Side-chain recognition between a minibinder and a BMC domain-containing protein

A surface that mixes hydrophobic side chains, charges of both signs and exposed backbone sets a binder a difficult problem: it must cover the nonpolar patches without leaving buried polar groups unpaired. This site on a BMC domain-containing protein from a Spirochaetaceae bacterium is such a surface, and a 67-residue minibinder meets it mainly with four strands and a helix. All structures and binding effects described here are inferred by computation, not observed in experiments.

Target sequence: MRDSIHVLGIIELDSVAQGYLVLDRMVKAAPVDLLRVDVINPGKFLIMVTGAVAEVEEAMKRGIAAAAECLLDYLFLPNLHPDVIPALKPGHDGGEATRSGSGTFVTGLAAGSTELDALGVIEAFTTTAGIEASDAAAKEADVRIVVIRVGDEMGGKSSATLTGPVGEVEASLDVARNLLTAKQLLVRTTVIPRPHEDLAPYLGGGVAAGRE

Starting binder sequence: MRYSFSEHFLRKFGLTEDEAEEAADRAEVVAQDSFGDIKKYWIKVDGRRYLVTMDEDGKILNAEELN

The two are predicted to dock like this:
Amino acid sequence: MRDSIHVLGIIELDSVAQGYLVLDRMVKAAPVDLLRVDVINPGKFLIMVTGAVAEVEEAMKRGIAAAAECLLDYLFLPNLHPDVIPALKPGHDGGEATRSGSGTFVTGLAAGSTELDALGVIEAFTTTAGIEASDAAAKEADVRIVVIRVGDEMGGKSSATLTGPVGEVEASLDVARNLLTAKQLLVRTTVIPRPHEDLAPYLGGGVAAGRE
Amino acid sequence: MRYSFSEHFLRKFGLTEDEAEEAADRAEVVAQDSFGDIKKYWIKVDGRRYLVTMDEDGKILNAEELN
Repeated sequence: MRDSIHVLGIIELDSVAQGYLVLDRMVKAAPVDLLRVDVINPGKFLIMVTGAVAEVEEAMKRGIAAAAECLLDYLFLPNLHPDVIPALKPGHDGGEATRSGSGTFVTGLAAGSTELDALGVIEAFTTTAGIEASDAAAKEADVRIVVIRVGDEMGGKSSATLTGPVGEVEASLDVARNLLTAKQLLVRTTVIPRPHEDLAPYLGGGVAAGRE
Repeated sequence: MRYSFSEHFLRKFGLTEDEAEEAADRAEVVAQDSFGDIKKYWIKVDGRRYLVTMDEDGKILNAEELN
């Protein structure tokens, strides 16, 4: 069974021209879904794909080979936590259409719930490290990923915001912190117990619809 | 010479092969990972941090300075 939210492939290049070639080679190599294709300052090219594990793996191998000397970074996660991909989509705000262009997604609130137990924030020096750490954190404990911020707005860094019971958030951040510290890619983590509800509209730079 | 360097890498950083080799000799490897035939290394050189991509044969393909 193919599940496009459980696999993630990322390629980053320092050439737009090569990036288009790589993109073409990847989609011709295997049936993958394009999640994100961005030209990023300063002249970098970002490709994110999902699909079946074997198909994404094949597309990644072909894409990396085509990237050749222009390859800056890559990431392949074949057992991705299901919160990651929705948290990465720009302009998504938890169910409302993306007419405003906001990338904010509030996932700590079940239908009819307005209470948040805790927020955890993970900040990392690279896009791939932050995504890998947030995936690991969400797998460790009973938390949800609210938003993952990457790309131009982060200047090459990344951040992930998680929510859940305070003990679960703390356990999750311990895993993320250990992973990032081992690579010396940790910028900062923080835990905010019982966050004020006024924070919710600003967690991803947008506003959740119908909630104030 | 322990490593080779892509033409792309040398042009990008304005280095000769000898200069690149001397920098590589001063590099401190912090972490590494691999996928397929490509390895990546997180390194420090002269107080600056880089992510480096390298093929199976030890050819350094590219690098990016980290913020």

Each trial mutates the working design, the best binder so far, and is judged against it.

Trial 1. The binder's phenylalanine 35 changes to tyrosine and arginine 49 to lysine. Phe35 nestles among target Glu57, Met60, Lys61, Ile64, Tyr74 and Phe76, while Arg49 rests on target Phe125. The predicted effect is strongly negative, and neither mutation is kept. No reliable binding geometry emerges. The added hydroxyl may be hard to bury in that pocket, but the lysine could also be responsible.

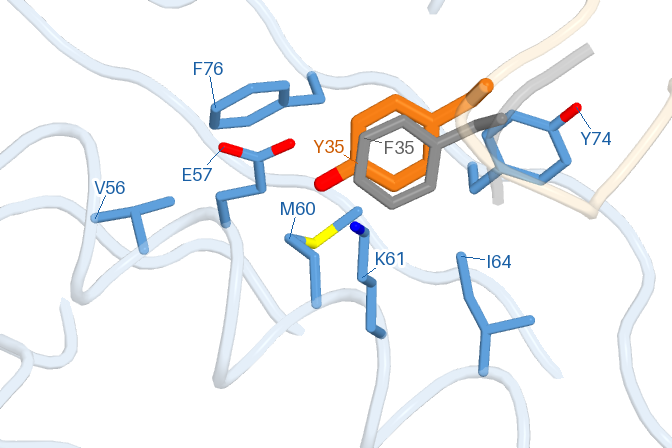
Phenylalanine 35 to tyrosine, overlaid on the earlier pose near target Met60, Ile64 and Tyr74, with the old side chain gray, the new one orange and target residues blue. In every panel, a dashed line is a polar contact in that particular model; the description keeps to bonds found in a majority of the models.

Trial 2. Histidine 8 and leucine 61 both change to arginine. Binder His8 hydrogen-bonds to target Asp14, and both old residues touch target Glu69. The pair is predicted to be advantageous and enters the working design. Arg8 forms a salt bridge with Asp14 and a hydrogen bond to the Glu69 backbone. Arg61 lies against target Ile64, Ala68 and Leu71, bonding to the backbones of the first two. Long, positive hydrogen-bond donors probably suit this region of acids and carbonyls, though neither mutation can be credited alone.

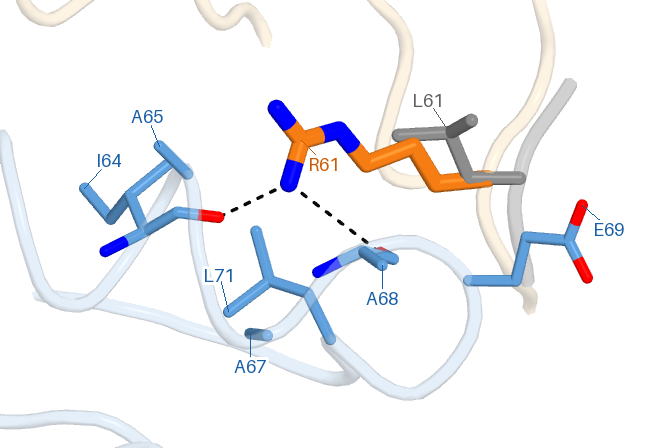
Leucine 61 to arginine, with target Ile64, Ala68, Glu69 and Leu71.

Trial 3. Alanine 31 changes to glutamate and tyrosine 41 to phenylalanine. Binder Ala31 touches target Lys183, whereas Tyr41 has no lasting contact with the target. The predicted effect is positive, so both are carried forward. Glu31 still lies against Lys183, and Phe41 remains out of contact. An acid near that lysine may improve charge complementarity, but no salt bridge appears, and the contacts do not explain the gain.

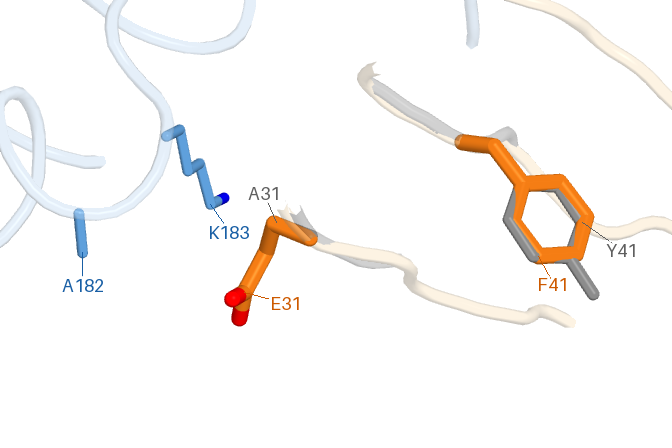
Alanine 31 to glutamate and tyrosine 41 to phenylalanine, with target Ala182 and Lys183.

Trial 4. The mutations are aspartate 37 to isoleucine and arginine 49 to glutamate. Asp37, in a binder loop, has no regular target partner; Arg49 contacts target Phe125 and hydrogen-bonds to the backbone of target Gln184. The combination is predicted to be damaging and is dropped. Ile37 finds no partner, Glu49 only grazes Gln184, and target Lys183 trades contact with binder Val30 and Glu31 for a salt bridge to binder Asp33. Losing arginine's reach and donor groups is a plausible cause.

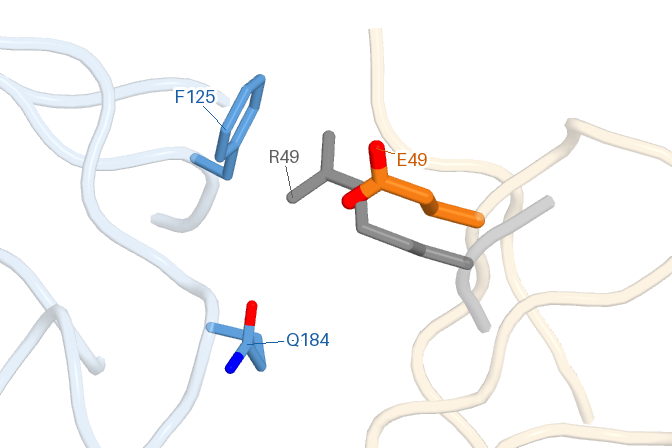
Arginine 49 to glutamate, with target Phe125 and Gln184.

Trial 5. Lysine 40 changes to arginine and glutamate 64 to phenylalanine. Binder Lys40 forms a salt bridge with target Asp73 and hydrogen-bonds to the backbone of target Tyr74. Binder Glu64 pairs with the target's Lys44, touches its Leu72 and lies near its like-charged Glu12. The predicted effect is negative, and the working design stands. Arg40 preserves the lysine's contacts but approaches positive target Lys183; Phe64 meets target Leu72 and Thr126 without the salt bridge. Repulsion or aromatic bulk might be at fault.

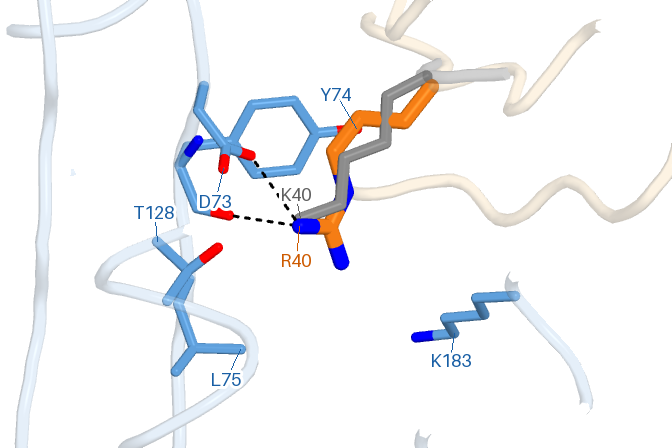
Lysine 40 to arginine, with target Asp73, Tyr74 and Lys183.

Trial 6. Tryptophan 42 changes to valine and glutamate 64 to leucine. The tryptophan covers target Lys183 and Leu185, and the glutamate pairs with target Lys44. The mutations are predicted to be tolerated, with no clear gain, and are not adopted. Val42 retains Leu185, while Leu64 touches target Leu72. Neither the large ring nor the salt bridge seems essential, perhaps because removing the acid also relieves repulsion from target Glu12.

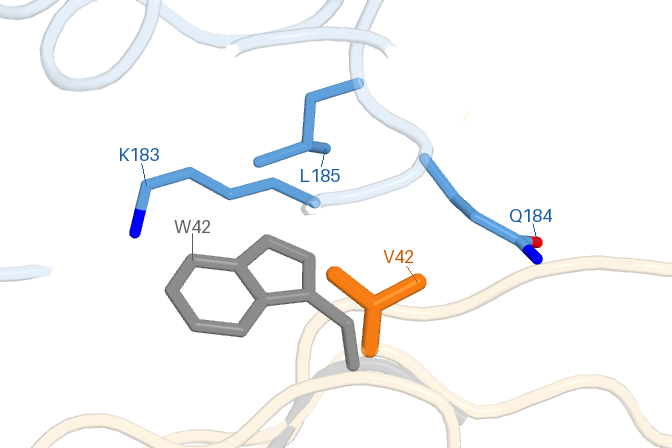
Tryptophan 42 to valine, with target Lys183, Gln184 and Leu185.

Trial 7. Phenylalanine 35 changes to valine and lysine 40 to methionine. The ring occupies the pocket around target Met60 and Ile64, and the lysine engages target Asp73 and Tyr74. This pair is predicted to be severely damaging and is discarded. The binder cannot be placed with confidence. Valine probably underfills the pocket and methionine cannot form a salt bridge, but their costs cannot be separated.

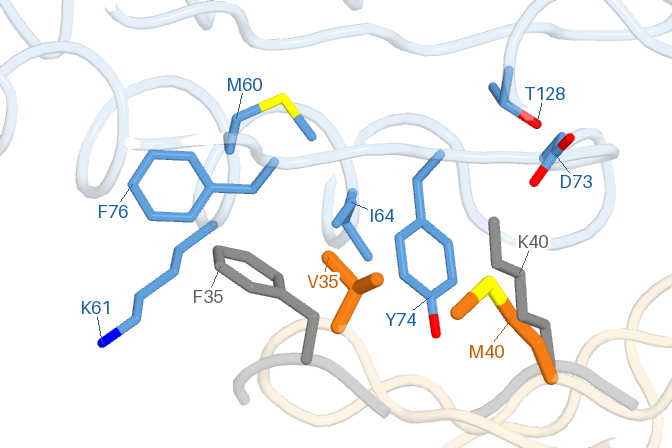
Phenylalanine 35 to valine and lysine 40 to methionine, overlaid on the earlier pose near target Met60, Ile64, Asp73 and Tyr74.

Trial 8. Arginine 49 and arginine 61 both change to leucine. The first hydrogen-bonds to the target backbone at Gln184, the second at Ile64 and Ala68. A negative effect is predicted, so the arginines stay. Leu49 rests against Gln184 and Leu61 against target Glu69, with those hydrogen bonds gone. Hydrocarbon contact appears to be a poor substitute for donors at one or both positions.

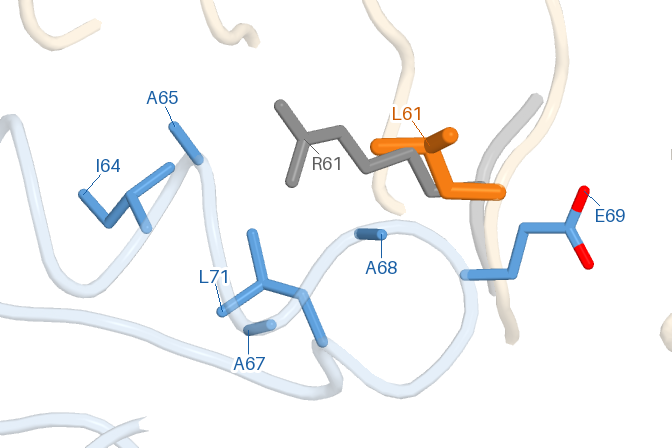
Arginine 61 to leucine, with target Ile64, Ala68, Glu69 and Leu71.

Trial 9. The mutations are lysine 40 to aspartate and leucine 66 to serine. Binder Lys40 pairs with target Asp73, and Leu66, near the binder's end, touches target Leu185. The predicted effect is strongly negative, and both are rejected. There is no dependable model of the complex. An acid facing Asp73 would likely turn attraction into repulsion, while serine may give up useful hydrophobic contact.

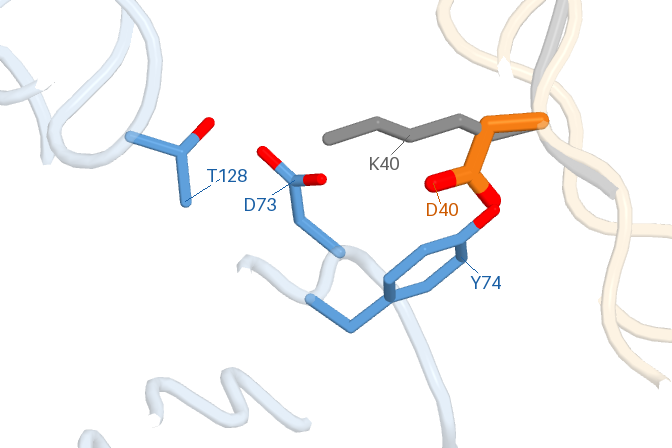
Lysine 40 to aspartate, overlaid on the earlier pose near target Asp73, Tyr74 and Thr128.

Trial 10. Lysine 12 changes to tyrosine and arginine 49 to lysine. From the binder's helix, Lys12 forms a salt bridge with target Asp14; Arg49 meets target Phe125 and Gln184. The pair is predicted to be highly damaging and is set aside. Its placement on the target is uncertain. Tyrosine removes a charge partner for Asp14, but Lys49 also appears in trial 1, so that seemingly conservative mutation remains suspect.

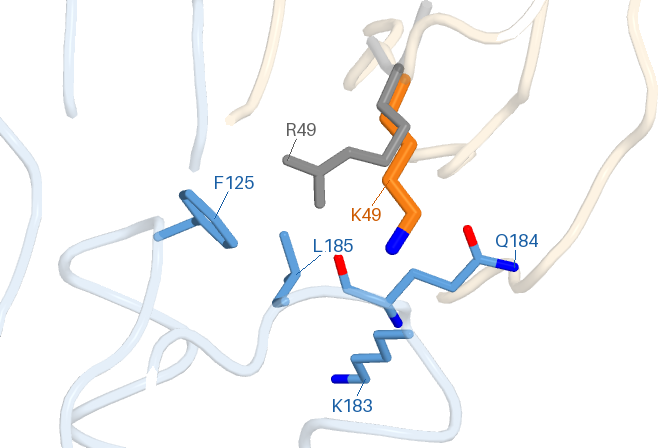
Arginine 49 to lysine, overlaid on the earlier pose near target Phe125 and Gln184.

Trial 11. Alanine 63 changes to phenylalanine and glutamate 64 to aspartate. The alanine brushes target Leu72, while the glutamate contacts both Leu72 and target Lys44. The predicted effect is negative, and neither is retained. Phe63 still only skims Leu72, and Asp64 keeps the salt bridge. However, binder Arg61 and Asn62 lose contact with target Leu71, and Asn62 loses its bond to the backbone of target Cys70. Added bulk or a shorter acid may shift this binder strand.

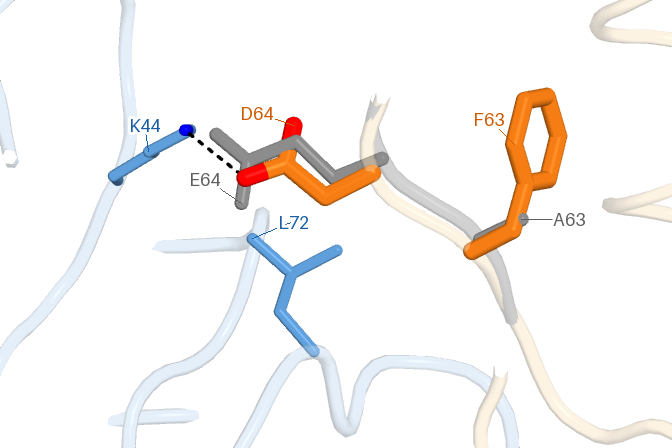
Glutamate 64 to aspartate and alanine 63 to phenylalanine, with target Lys44 and Leu72.

Trial 12. Phenylalanine 35 changes to leucine and lysine 40 to tryptophan. Both old residues touch target Tyr74, the ring from its pocket and the lysine while paired with target Asp73. Severe damage is predicted, leaving the working design unchanged. No trustworthy binding arrangement is found. Leucine may fail to reproduce the ring's flat packing, and tryptophan puts uncharged bulk beside an acid; either could account for the loss.

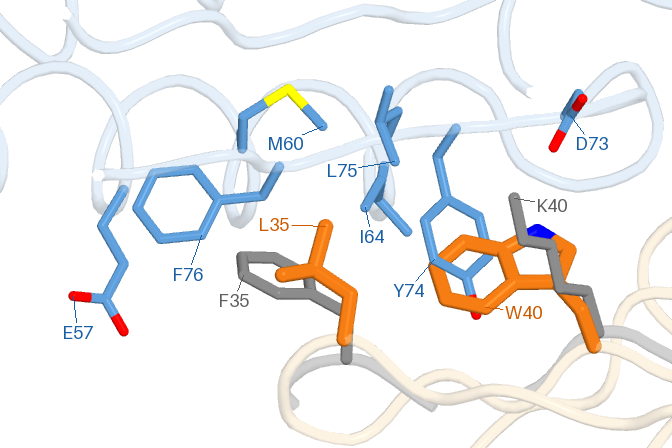
Phenylalanine 35 to leucine and lysine 40 to tryptophan, overlaid on the earlier pose near target Met60, Asp73, Tyr74 and Phe76.

Trial 13. The mutations are aspartate 33 to methionine and tryptophan 42 to aspartate. The backbone of binder Asp33 hydrogen-bonds to target Tyr74, and Trp42 lies across target Lys183 and Leu185. The predicted effect is strongly negative, and neither is kept. The new contacts cannot be assigned reliably. Since valine is tolerated at position 42 in trial 6, charge beside Leu185 seems a likelier problem than reduced size, although the methionine may contribute.

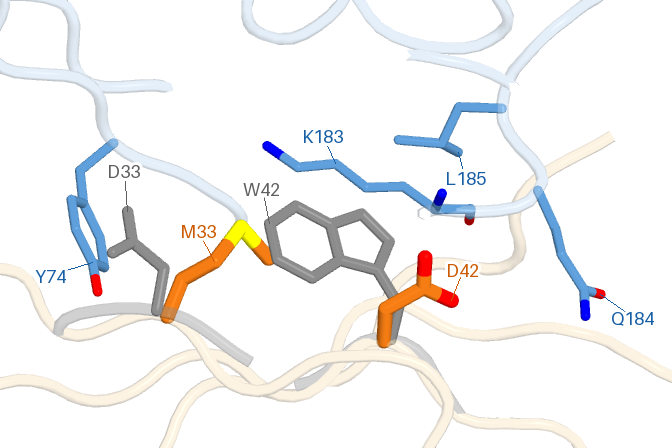
Tryptophan 42 to aspartate and aspartate 33 to methionine, overlaid on the earlier pose near target Tyr74, Lys183 and Leu185.

Trial 14. Threonine 53 changes to asparagine and asparagine 62 to aspartate. Binder Thr53 hydrogen-bonds to the backbone of target Leu71; Asn62 bonds to target Asp14 and the target backbone at Glu69 and Cys70. The pair is predicted to be very damaging and is discarded. Asn53 bonds to the backbone of target Leu71 and Leu72, but Asp62 loses the amide's hydrogen bonds and brings negative charge close to Asp14. Replacing a donor with an acid is the likelier cause, though it is not tested alone.

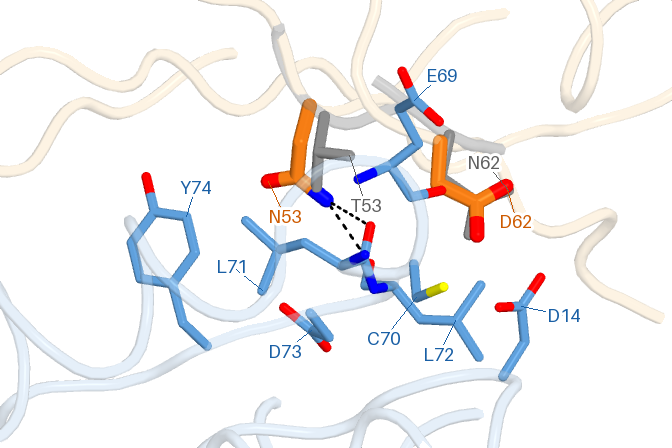
Asparagine 62 to aspartate and threonine 53 to asparagine, with target Asp14, Glu69, Cys70, Leu71 and Leu72.

Trial 15. Lysine 40 changes to arginine and glutamate 64 to leucine. The old residues form salt bridges with target Asp73 and Lys44, respectively. The predicted effect is about neutral, and the working design stays. Arg40 holds Asp73 and target Tyr74 despite nearing target Lys183, while Leu64 lightly touches target Leu72 and Thr126. Only position 64 differs from trial 5, which points to phenylalanine as the liability there, perhaps through its size or rigidity.

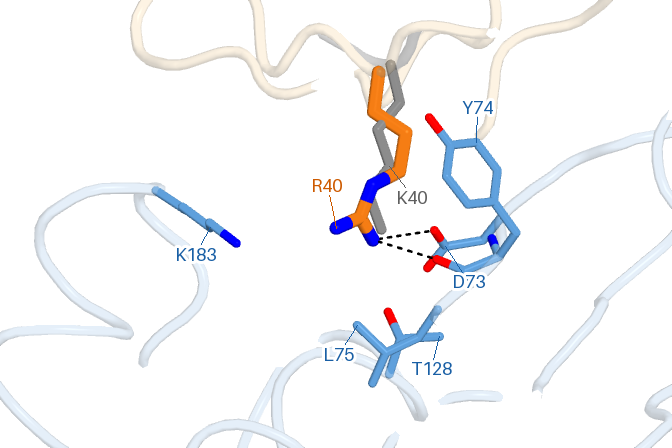
Lysine 40 to arginine, with target Asp73, Tyr74, Thr128 and Lys183.

The best design overall comes from trial 3 and carries histidine 8 to arginine, alanine 31 to glutamate, tyrosine 41 to phenylalanine and leucine 61 to arginine. It is predicted to be far better than the start, with a confidently modelled interface.

Final binder sequence: MRYSFSERFLRKFGLTEDEAEEAADRAEVVEQDSFGDIKKFWIKVDGRRYLVTMDEDGKIRNAEELN

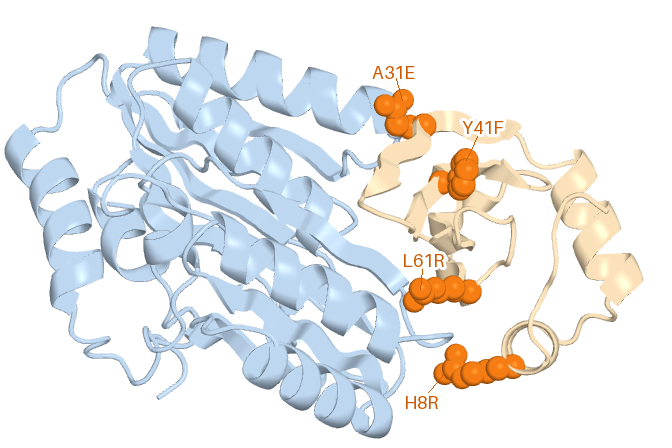
The final complex, with the target pale blue, the binder pale orange and side chains that differ from the start as orange spheres.

The predictions favor a binder with phenylalanine at position 35, in the pocket around target Met60, Ile64 and Tyr74, and lysine or arginine at 40, opposite target Asp73. Around this center they favor hydrogen-bond donors: binder Arg8, Lys12 and Asn62 facing target Asp14, and binder Arg49 and Arg61 reaching the target backbone. Position 42 appears to need hydrophobic character more than size, and position 64 accepts glutamate or leucine. Binder Glu31 and Phe41 are favored together, for unclear reasons.

The predictions disfavor acids at binder positions 40, 42, 49 and 62, uncharged residues at 40, phenylalanine at 64, and every tested replacement of Phe35 or Arg49. Because the mutations come in pairs, most of these single-position preferences remain inferences.